User: The target is a DUF1722 domain-containing protein from Liquorilactobacillus capillatus.

Target sequence: MNKYWVMARSQSIYEKIKKIATSGQSENEKERTYRSLLAEATQMTPTIVTLRNTYQHVWGYYKKKATMAEKEFYLEELAQLSLKKDRLGPFLAHLAVKYQVQYLLRSRLITDYLTIVDSSTNYFN

Starting nanobody, numbered sequentially: QVQLQESGGGLVQAGGSLRLSCAASGSIPSITNITWYRQAPGKQREWVATMFSRSLIYYASSVEGRFTLSRDNAKNTVYLQMNSLKPEDTAVYYCNLGGGRTDYWGQGTQVTVSS

Modelled complex:
Amino acid sequence: MNKYWVMARSQSIYEKIKKIATSGQSENEKERTYRSLLAEATQMTPTIVTLRNTYQHVWGYYKKKATMAEKEFYLEELAQLSLKKDRLGPFLAHLAVKYQVQYLLRSRLITDYLTIVDSSTNYFN
Amino acid sequence: QVQLQESGGGLVQAGGSLRLSCAASGSIPSITNITWYRQAPGKQREWVATMFSRSLIYYASSVEGRFTLSRDNAKNTVYLQMNSLKPEDTAVYYCNLGGGRTDYWGQGTQVTVSS
């Protein structure tokens, strides 16, 4: 589950990974190609552009469910996104837990943040 | 089915402090965020602060460093500690509990900061 983790680093590598499914390669060749592309992505770091694009895709899972405060915060932080102070990553991971979005909860991008974020969503226990 | 009651507002001199309370009762959703908004006469409602989780607490730039959110789980109450108050902080303050499809609002509590 590396789709968004790779997208945050390189759109080009992400597109190459998408093409593996229709490549006509054997399953062994597909796995080897996938691992090579993933290793290449590991040598890269996100930019503001790739990270913003990735976060917008992730937000799509929440936008119909989000509260007014969540949407307001998302829009403001997306506009101010910086690599030094990325408030969106932890926030989007929190929403994956809050809304129980199973695909995102298995995604490396999100799970990398879950050890930093208090995943409790009940404030009145 | 959630009831919110704000309290703690009043008249205070500039530089003073107030603590607002938002007490929740009823069928409180297990997945919520707690937000304070304020509205001055003739102005649009302004976001003040939100607690998304114990570790995700954020403030509007106009109040950051002066206002602090906290909670008391035993009392189902969230507090907004307001320090170094300014006349610009004069407004009706509203507590909002966001639980997905339904937001719940209190009736508001007036804060007036005199010069």
């Amino acid at each position: 589950m590396n789709k968004y983790w790779v997208m945050a680093r390189s759109q080009s590598i992400y597109e190459k990974i998408k093409k593996i499914a229709t490549s006509g390669q054997s399953e062994n060749e597909k796995e080897r190609t996938y691992r090579s592309l993933l290793a290449e992505a590991t040598q890269m770091t996100p930019t503001i552009v790739t990270l913003r694009n990735t976060y917008q895709h992730v937000w799509g899972y929440y936008k119909k469910k989000a509260t007014m405060a969540e949407k307001e915060f998302y829009l403001e932080e997306l506009a101010q996104l910086s690599l030094k102070k990325d408030r969106l990553g932890p926030f989007l991971a929190h929403l994956a837990v809050k809304y129980q979005v199973q695909y995102l909860l298995r995604s490396r991008l999100i799970t990398d943040y879950l050890t930093i974020v208090d995943s409790s969503t009940n404030y009145f226990n | 089915q959630v009831q919110l009651q704000e309290s703690g507002g009043g008249l205070v001199q500039a530089g003073g402090s107030l603590r607002l309370s938002c007490a929740a009762s009823g069928s409180i959703p297990s997945i919520t965020n707690i937000t304070w908004y304020r509205q001055a006469p003739g102005k649009q409602r302004e976001w003040v602060a939100t607690m998304f989780s114990r570790s995700l607490i954020y403030y509007a730039s106009s109040v950051e460093g002066r206002f602090t959110l906290s909670r008391d789980n035993a009392k189902n109450t969230v507090y907004l500690q307001m320090n170094s108050l300014k006349p610009e902080d004069t407004a009706v303050y509203y507590c909002n509990l966001g639980g997905g499809r339904t937001d719940y609002w209190g009736q508001g509590t007036q804060v007036t900061v005199s010069s």

Reply: Every structure and outcome here is predicted, and none rests on measured binding.

User: The first trial changes the binder's CDR2: phenylalanine 52 to leucine, serine 53 to asparagine, leucine 56 to isoleucine and tyrosine 58 to tryptophan. On the target, Phe52 packs against Ala69, Glu70, Phe73 and Phe91, Ser53 hydrogen-bonds to Tyr123 through its backbone, Leu56 meets Pro90 and His94, and Tyr58 meets Phe73 and Arg87. Does predicted binding weaken or strengthen?

Reply: It weakens, and no reliable pose emerges. Losing Phe52's broad aromatic contact may contribute. The starting design remains the reference, the best so far.

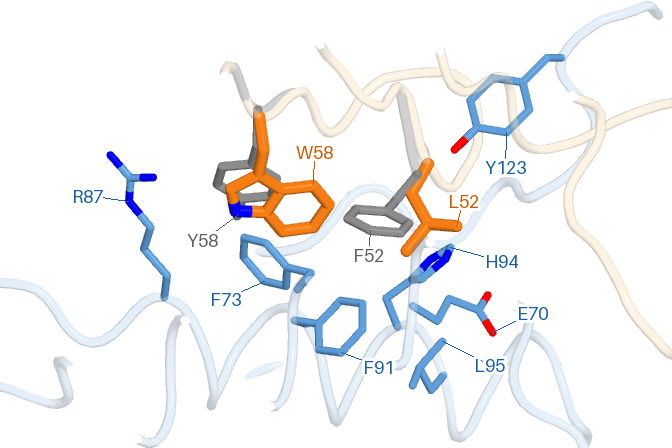
Phenylalanine 52 to leucine and tyrosine 58 to tryptophan on the reference pose, old side chains gray, new ones orange, and target residues including Phe73 and Phe91 blue. Throughout, dashed lines are the polar contacts of just the one model drawn; the text counts only contacts that most of the models share.

User: True or false: leucine 56 to valine with tyrosine 58 to proline, replacing those contacts around target His94 and Phe73, would favor binding.

Reply: False; the pair is predicted to disfavor it. The binding geometry is uncertain, so contacts offer no explanation.

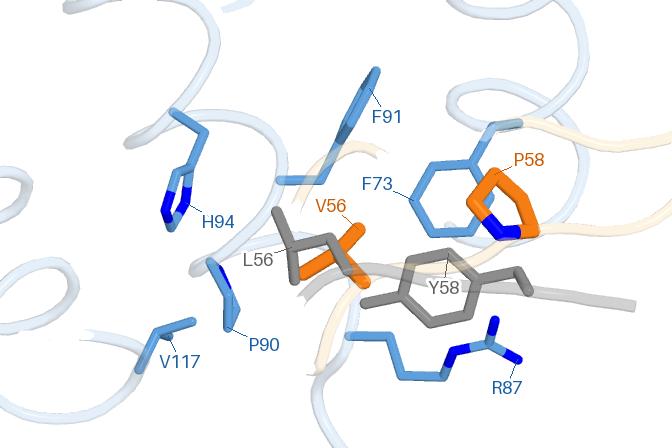
Leucine 56 to valine and tyrosine 58 to proline near target Phe73 and His94.

User: Next come phenylalanine 52 to leucine, arginine 54 to glycine, tyrosine 58 to lysine and, in CDR3, glycine 100 to tyrosine. Arg54 grazes target Asp118, Ser120 and Tyr123, and Gly100 grazes Lys65 and Thr67. Is predicted binding diminished?

Reply: Yes, greatly, with no dependable pose. Removing both rings that pack on target Phe73 is one possible cause.

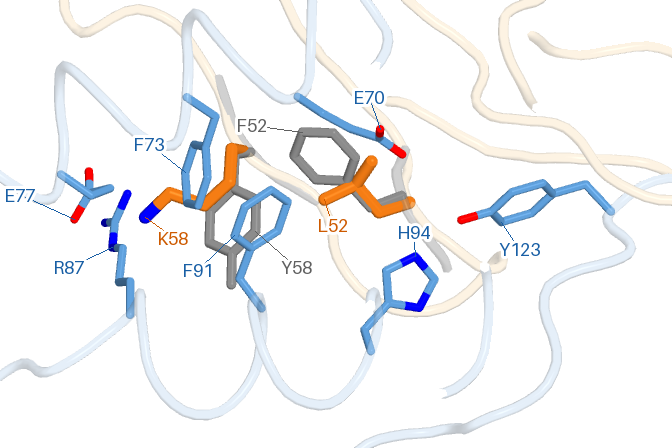
Phenylalanine 52 to leucine and tyrosine 58 to lysine on the reference pose, near target Phe73 and Arg87.

User: Do serine 30 to tryptophan, in CDR1, and leucine 56 to phenylalanine weaken or strengthen the association? Ser30 shares a backbone hydrogen bond with target Asn122, and Leu56 rests on Pro90.

Reply: They weaken it in the prediction. The added bulk may fit poorly, though no trustworthy pose shows this.

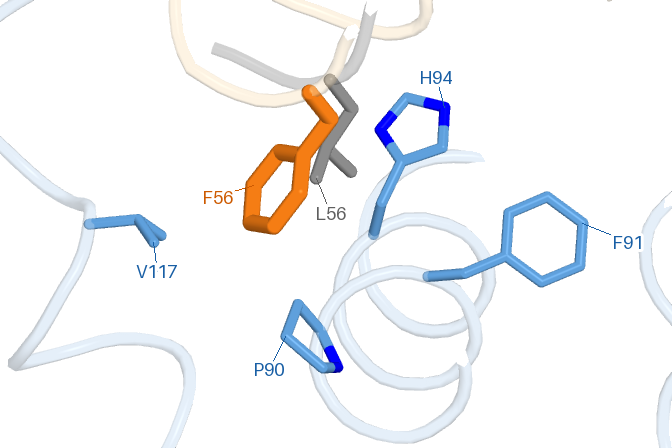
Leucine 56 to phenylalanine near target Pro90 and His94.

User: Take phenylalanine 52 to isoleucine, arginine 54 to lysine, tyrosine 58 to valine and glycine 99 to aspartate, where Gly99 brushes target Thr67. True or false: these would favor binding.

Reply: False; predicted binding falls sharply, and the pose is unresolved. Again both aromatic partners of target Phe73 are gone, but four mutations share the blame.

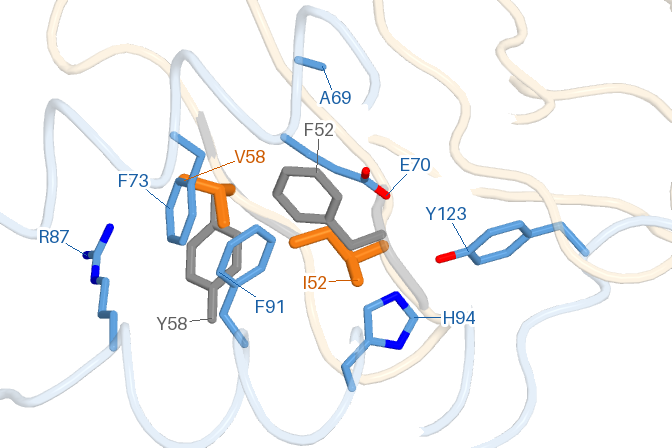
Phenylalanine 52 to isoleucine and tyrosine 58 to valine on the reference pose, near target Phe73 and Phe91.

User: Is predicted binding diminished by threonine 50 to isoleucine with arginine 54 to proline? In CDR2, Thr50 only skims target Ala69, and Arg54 skims Tyr123 and its neighbors.

Reply: No; it is greatly enhanced, and both mutations enter the reference. Ile50 packs on target Phe73, and Pro54 on Tyr123. Binder Trp47 gains a hydrogen bond to Glu76, while Phe52 trades packing on Ala69 for His94. Nonpolar side chains probably suit these aromatic rings, and proline may stiffen the loop, but neither mutation is tested alone.

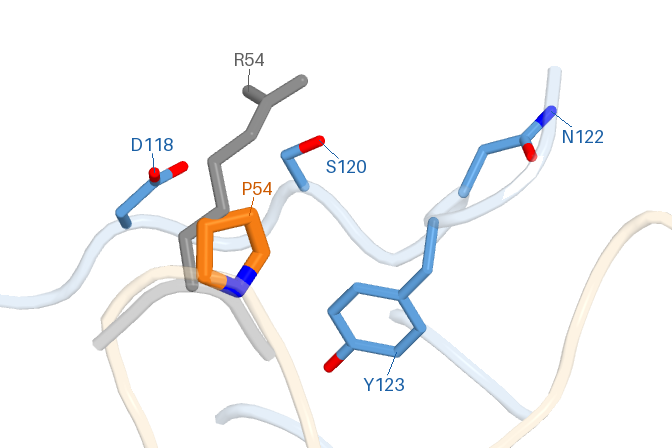
Arginine 54 to proline near target Asp118 and Tyr123.

User: Do isoleucine 50 to threonine and aspartate 103 to asparagine weaken or strengthen the association? Ile50 sits on target Phe73, while Asp103 in CDR3 lightly touches Thr67 and Met68.

Reply: They weaken it greatly in the prediction, leaving no reliable pose. The smaller, polar threonine probably gives up the packing on Phe73.

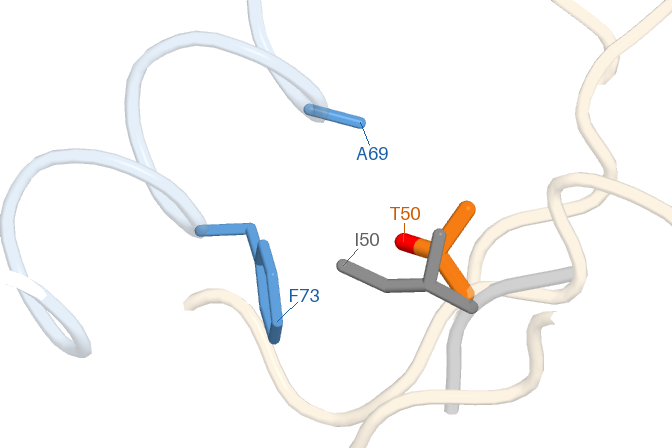
Isoleucine 50 to threonine near target Ala69 and Phe73.

User: Consider tyrosine 58 to aspartate and glycine 98 to glutamate. Tyr58 lies against target Phe73 and Arg87, and Gly98 brushes target Thr67 and Lys98. True or false: these would favor binding.

Reply: False; they are predicted to disfavor it. In a different pose, Asp58 forms a salt bridge with target Lys98 and a hydrogen bond with His94, but sits near the like-charged Glu70. Binder Glu98 finds no lasting partner. Repulsion and lost packing may outweigh the new bonds.

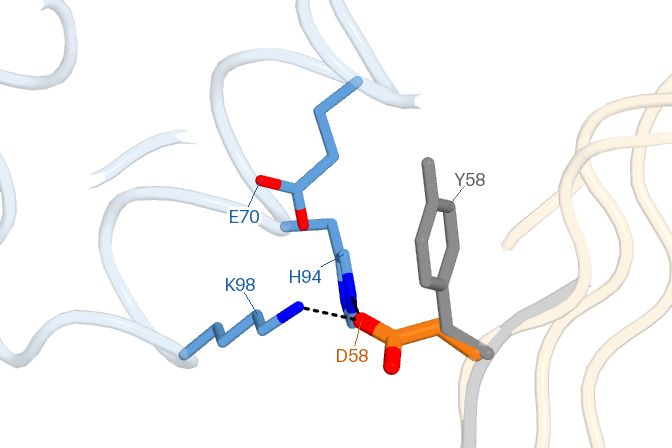
Tyrosine 58 to aspartate near target Glu70, His94 and Lys98, with the old binder overlaid on the new pose.

User: Now take asparagine 33 to tyrosine, serine 53 to glycine, proline 54 to valine and serine 55 to glycine. Asn33 hydrogen-bonds to target Thr67, Ser53 and Pro54 lean on Tyr123, and Ser55 bonds to the backbone of Asp118. Is predicted binding diminished?

Reply: Yes, severely, with no credible pose. Adding two glycines and removing a proline may loosen CDR2, and tyrosine may not preserve the Thr67 bond.

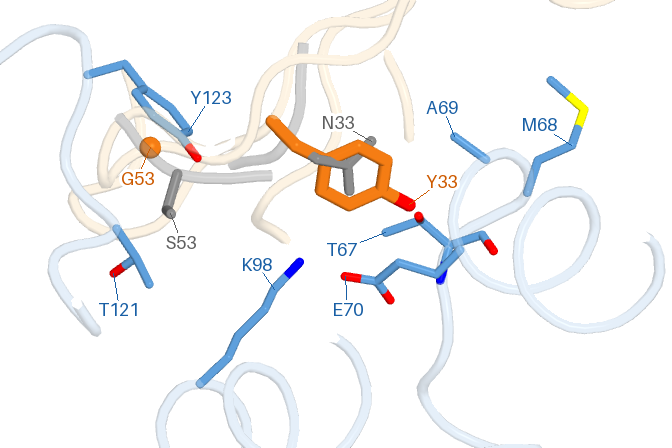
Asparagine 33 to tyrosine and serine 53 to glycine on the reference pose, near target Thr67 and Tyr123.

User: What about isoleucine 34 to valine, isoleucine 50 to leucine, proline 54 to histidine and aspartate 103 to proline? Ile34 in CDR1 packs on target Tyr123 and Phe124, and Ile50 on Phe73. Does the association weaken or strengthen?

Reply: It is predicted to weaken greatly, and its geometry is uncertain. Altering both Ile50 and Pro54 may undo their earlier gain.

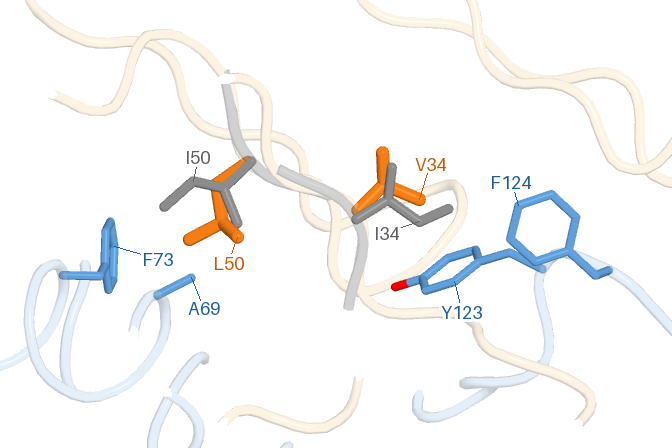
Isoleucine 50 to leucine and isoleucine 34 to valine on the reference pose, near target Phe73 and Phe124.

User: True or false: isoleucine 28 to leucine with leucine 56 to isoleucine would favor binding. Ile28 in CDR1 touches target Phe124, and Leu56 now spans Pro90, His94 and Val117.

Reply: False; predicted binding drops. Leu28 keeps its Phe124 contact, but Ile56 retains only His94, and binder Ser55 loses its bond to Asp118. These losses may matter, suggesting that even isomers fit differently.

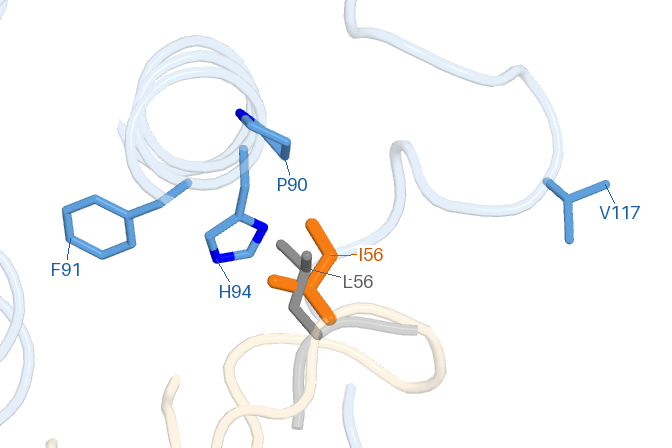
Leucine 56 to isoleucine near target Pro90, His94 and Val117.

User: Is predicted binding diminished by serine 30 to glutamine with phenylalanine 52 to leucine? Ser30 now grazes target Thr121 and Asn122, and Phe52 packs on Glu70, Phe73, Phe91 and His94.

Reply: Yes, diminished. Gln30 has no stable contact. Leu52 keeps Phe91, His94 and its backbone hydrogen bonds but loses Glu70 and Phe73, while other contacts come and go. Leucine probably cannot span the patch that the ring covers.

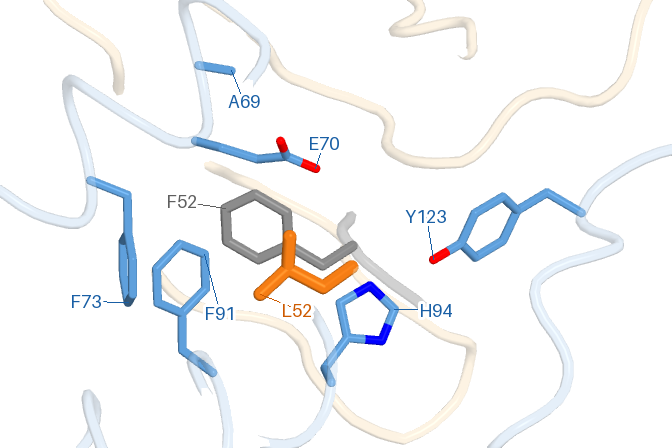
Phenylalanine 52 to leucine near target Phe73, Phe91 and His94.

User: Do isoleucine 50 to threonine and glycine 98 to serine, beside target Phe73 and Thr67 respectively, weaken or strengthen the association?

Reply: They weaken it greatly in the prediction, with no dependable pose. Threonine 50 has now fared badly alongside two different mutations, which suggests, without proving, that Ile50 matters.

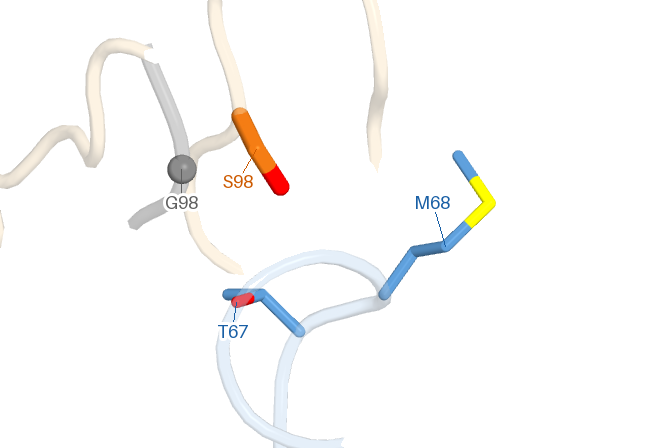
Glycine 98 to serine near target Thr67 and Met68.

User: Next are serine 30 to tyrosine, threonine 35 to asparagine, leucine 56 to aspartate and tyrosine 58 to tryptophan. Thr35 packs on target Ala69, and Leu56 on Pro90, His94 and Val117. True or false: these would favor binding.

Reply: False; they are predicted to disfavor it strongly, and the pose is unresolved. A charge at position 56 may suit its largely nonpolar surroundings poorly.

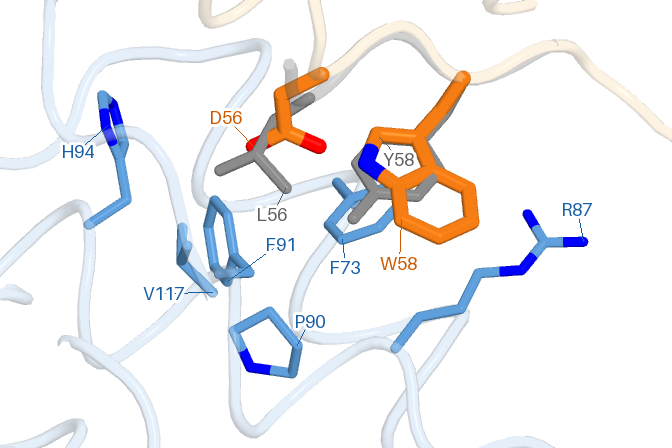
Tyrosine 58 to tryptophan and leucine 56 to aspartate on the reference pose, near target Phe73 and Pro90.

User: Take proline 29 to glutamine, isoleucine 31 to leucine, isoleucine 34 to glycine and phenylalanine 52 to serine. Pro29 has no regular partner, Ile31 meets target Lys98, and Ile34 and Phe52 rest on target aromatic rings. Is predicted binding diminished?

Reply: Yes, greatly, with no reliable pose. Glycine and serine remove much nonpolar surface, which may cost packing and destabilize the loops.

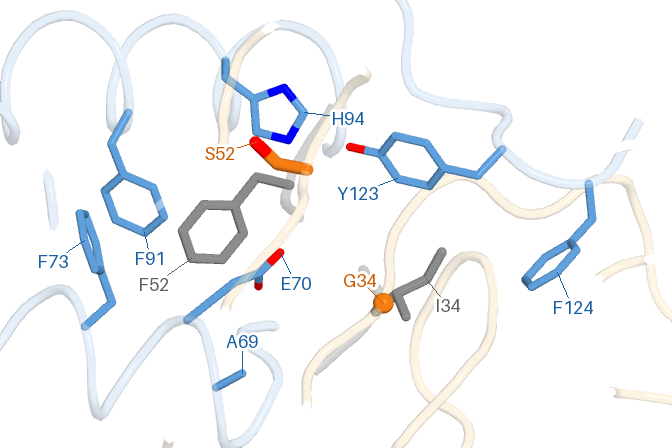
Phenylalanine 52 to serine and isoleucine 34 to glycine on the reference pose, near target Phe91 and Phe124.

User: Do isoleucine 31 to asparagine, leucine 56 to valine, tyrosine 58 to proline and glycine 99 to arginine weaken or strengthen the association? On the target, the old residues respectively touch Lys98, the His94 patch, Phe73 with Arg87, and, faintly, Thr67.

Reply: They strengthen it in the prediction, and all four enter the reference. The pose shifts: Val56 packs on target His94 and Phe124, and Pro58 on Phe73, while Asn31 and Arg99 make only glancing contacts. Binder Phe52 regains Ala69, Tyr59's backbone bonds to Arg87, and Glu64 forms a salt bridge with Lys85, although Ile28, Ile34 and Thr35 lose some packing. Val56 and Pro58 fared worse in the starting design, so their effect apparently depends on the accompanying mutations.

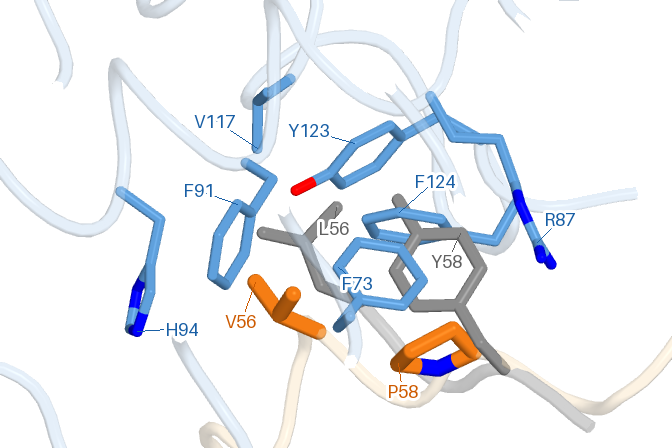
Leucine 56 to valine and tyrosine 58 to proline near target Phe73, His94 and Phe124.

User: Which design is best overall, and what does this target want?

Reply: The best is this last reference: QVQLQESGGGLVQAGGSLRLSCAASGSIPSNTNITWYRQAPGKQREWVAIMFSPSVIPYASSVEGRFTLSRDNAKNTVYLQMNSLKPEDTAVYYCNLGRGRTDYWGQGTQVTVSS

Its predicted binding is far better than the starting design's, with moderate confidence in the interface.

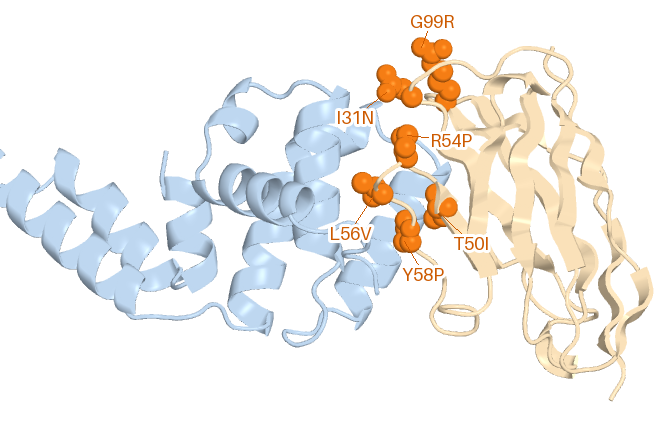
The final complex, target pale blue and binder pale orange, with side chains that differ from the start as orange spheres.

The predictions favor nonpolar packing around target Phe73, Phe91 and His94: an aromatic ring at binder position 52, isoleucine at 50, and compact Val56 and Pro58 in the final combination. Pro54 accompanies the large gain but is never isolated.

Around this core, binder Tyr37, Asp103 and Trp105 cover target Met68. Polar groups supply hydrogen bonds from binder Asn33 to Thr67, Tyr37 to Glu72, Trp47 to Glu76 and Arg101 to Lys64's backbone, plus the salt bridge from Glu64 to Lys85.

The predictions argue against shrinking Phe52, returning position 50 to threonine, placing aspartate at 56 or 58, or adding glycines to CDR2. Each is tested only alongside other mutations, so these cautions remain inferences.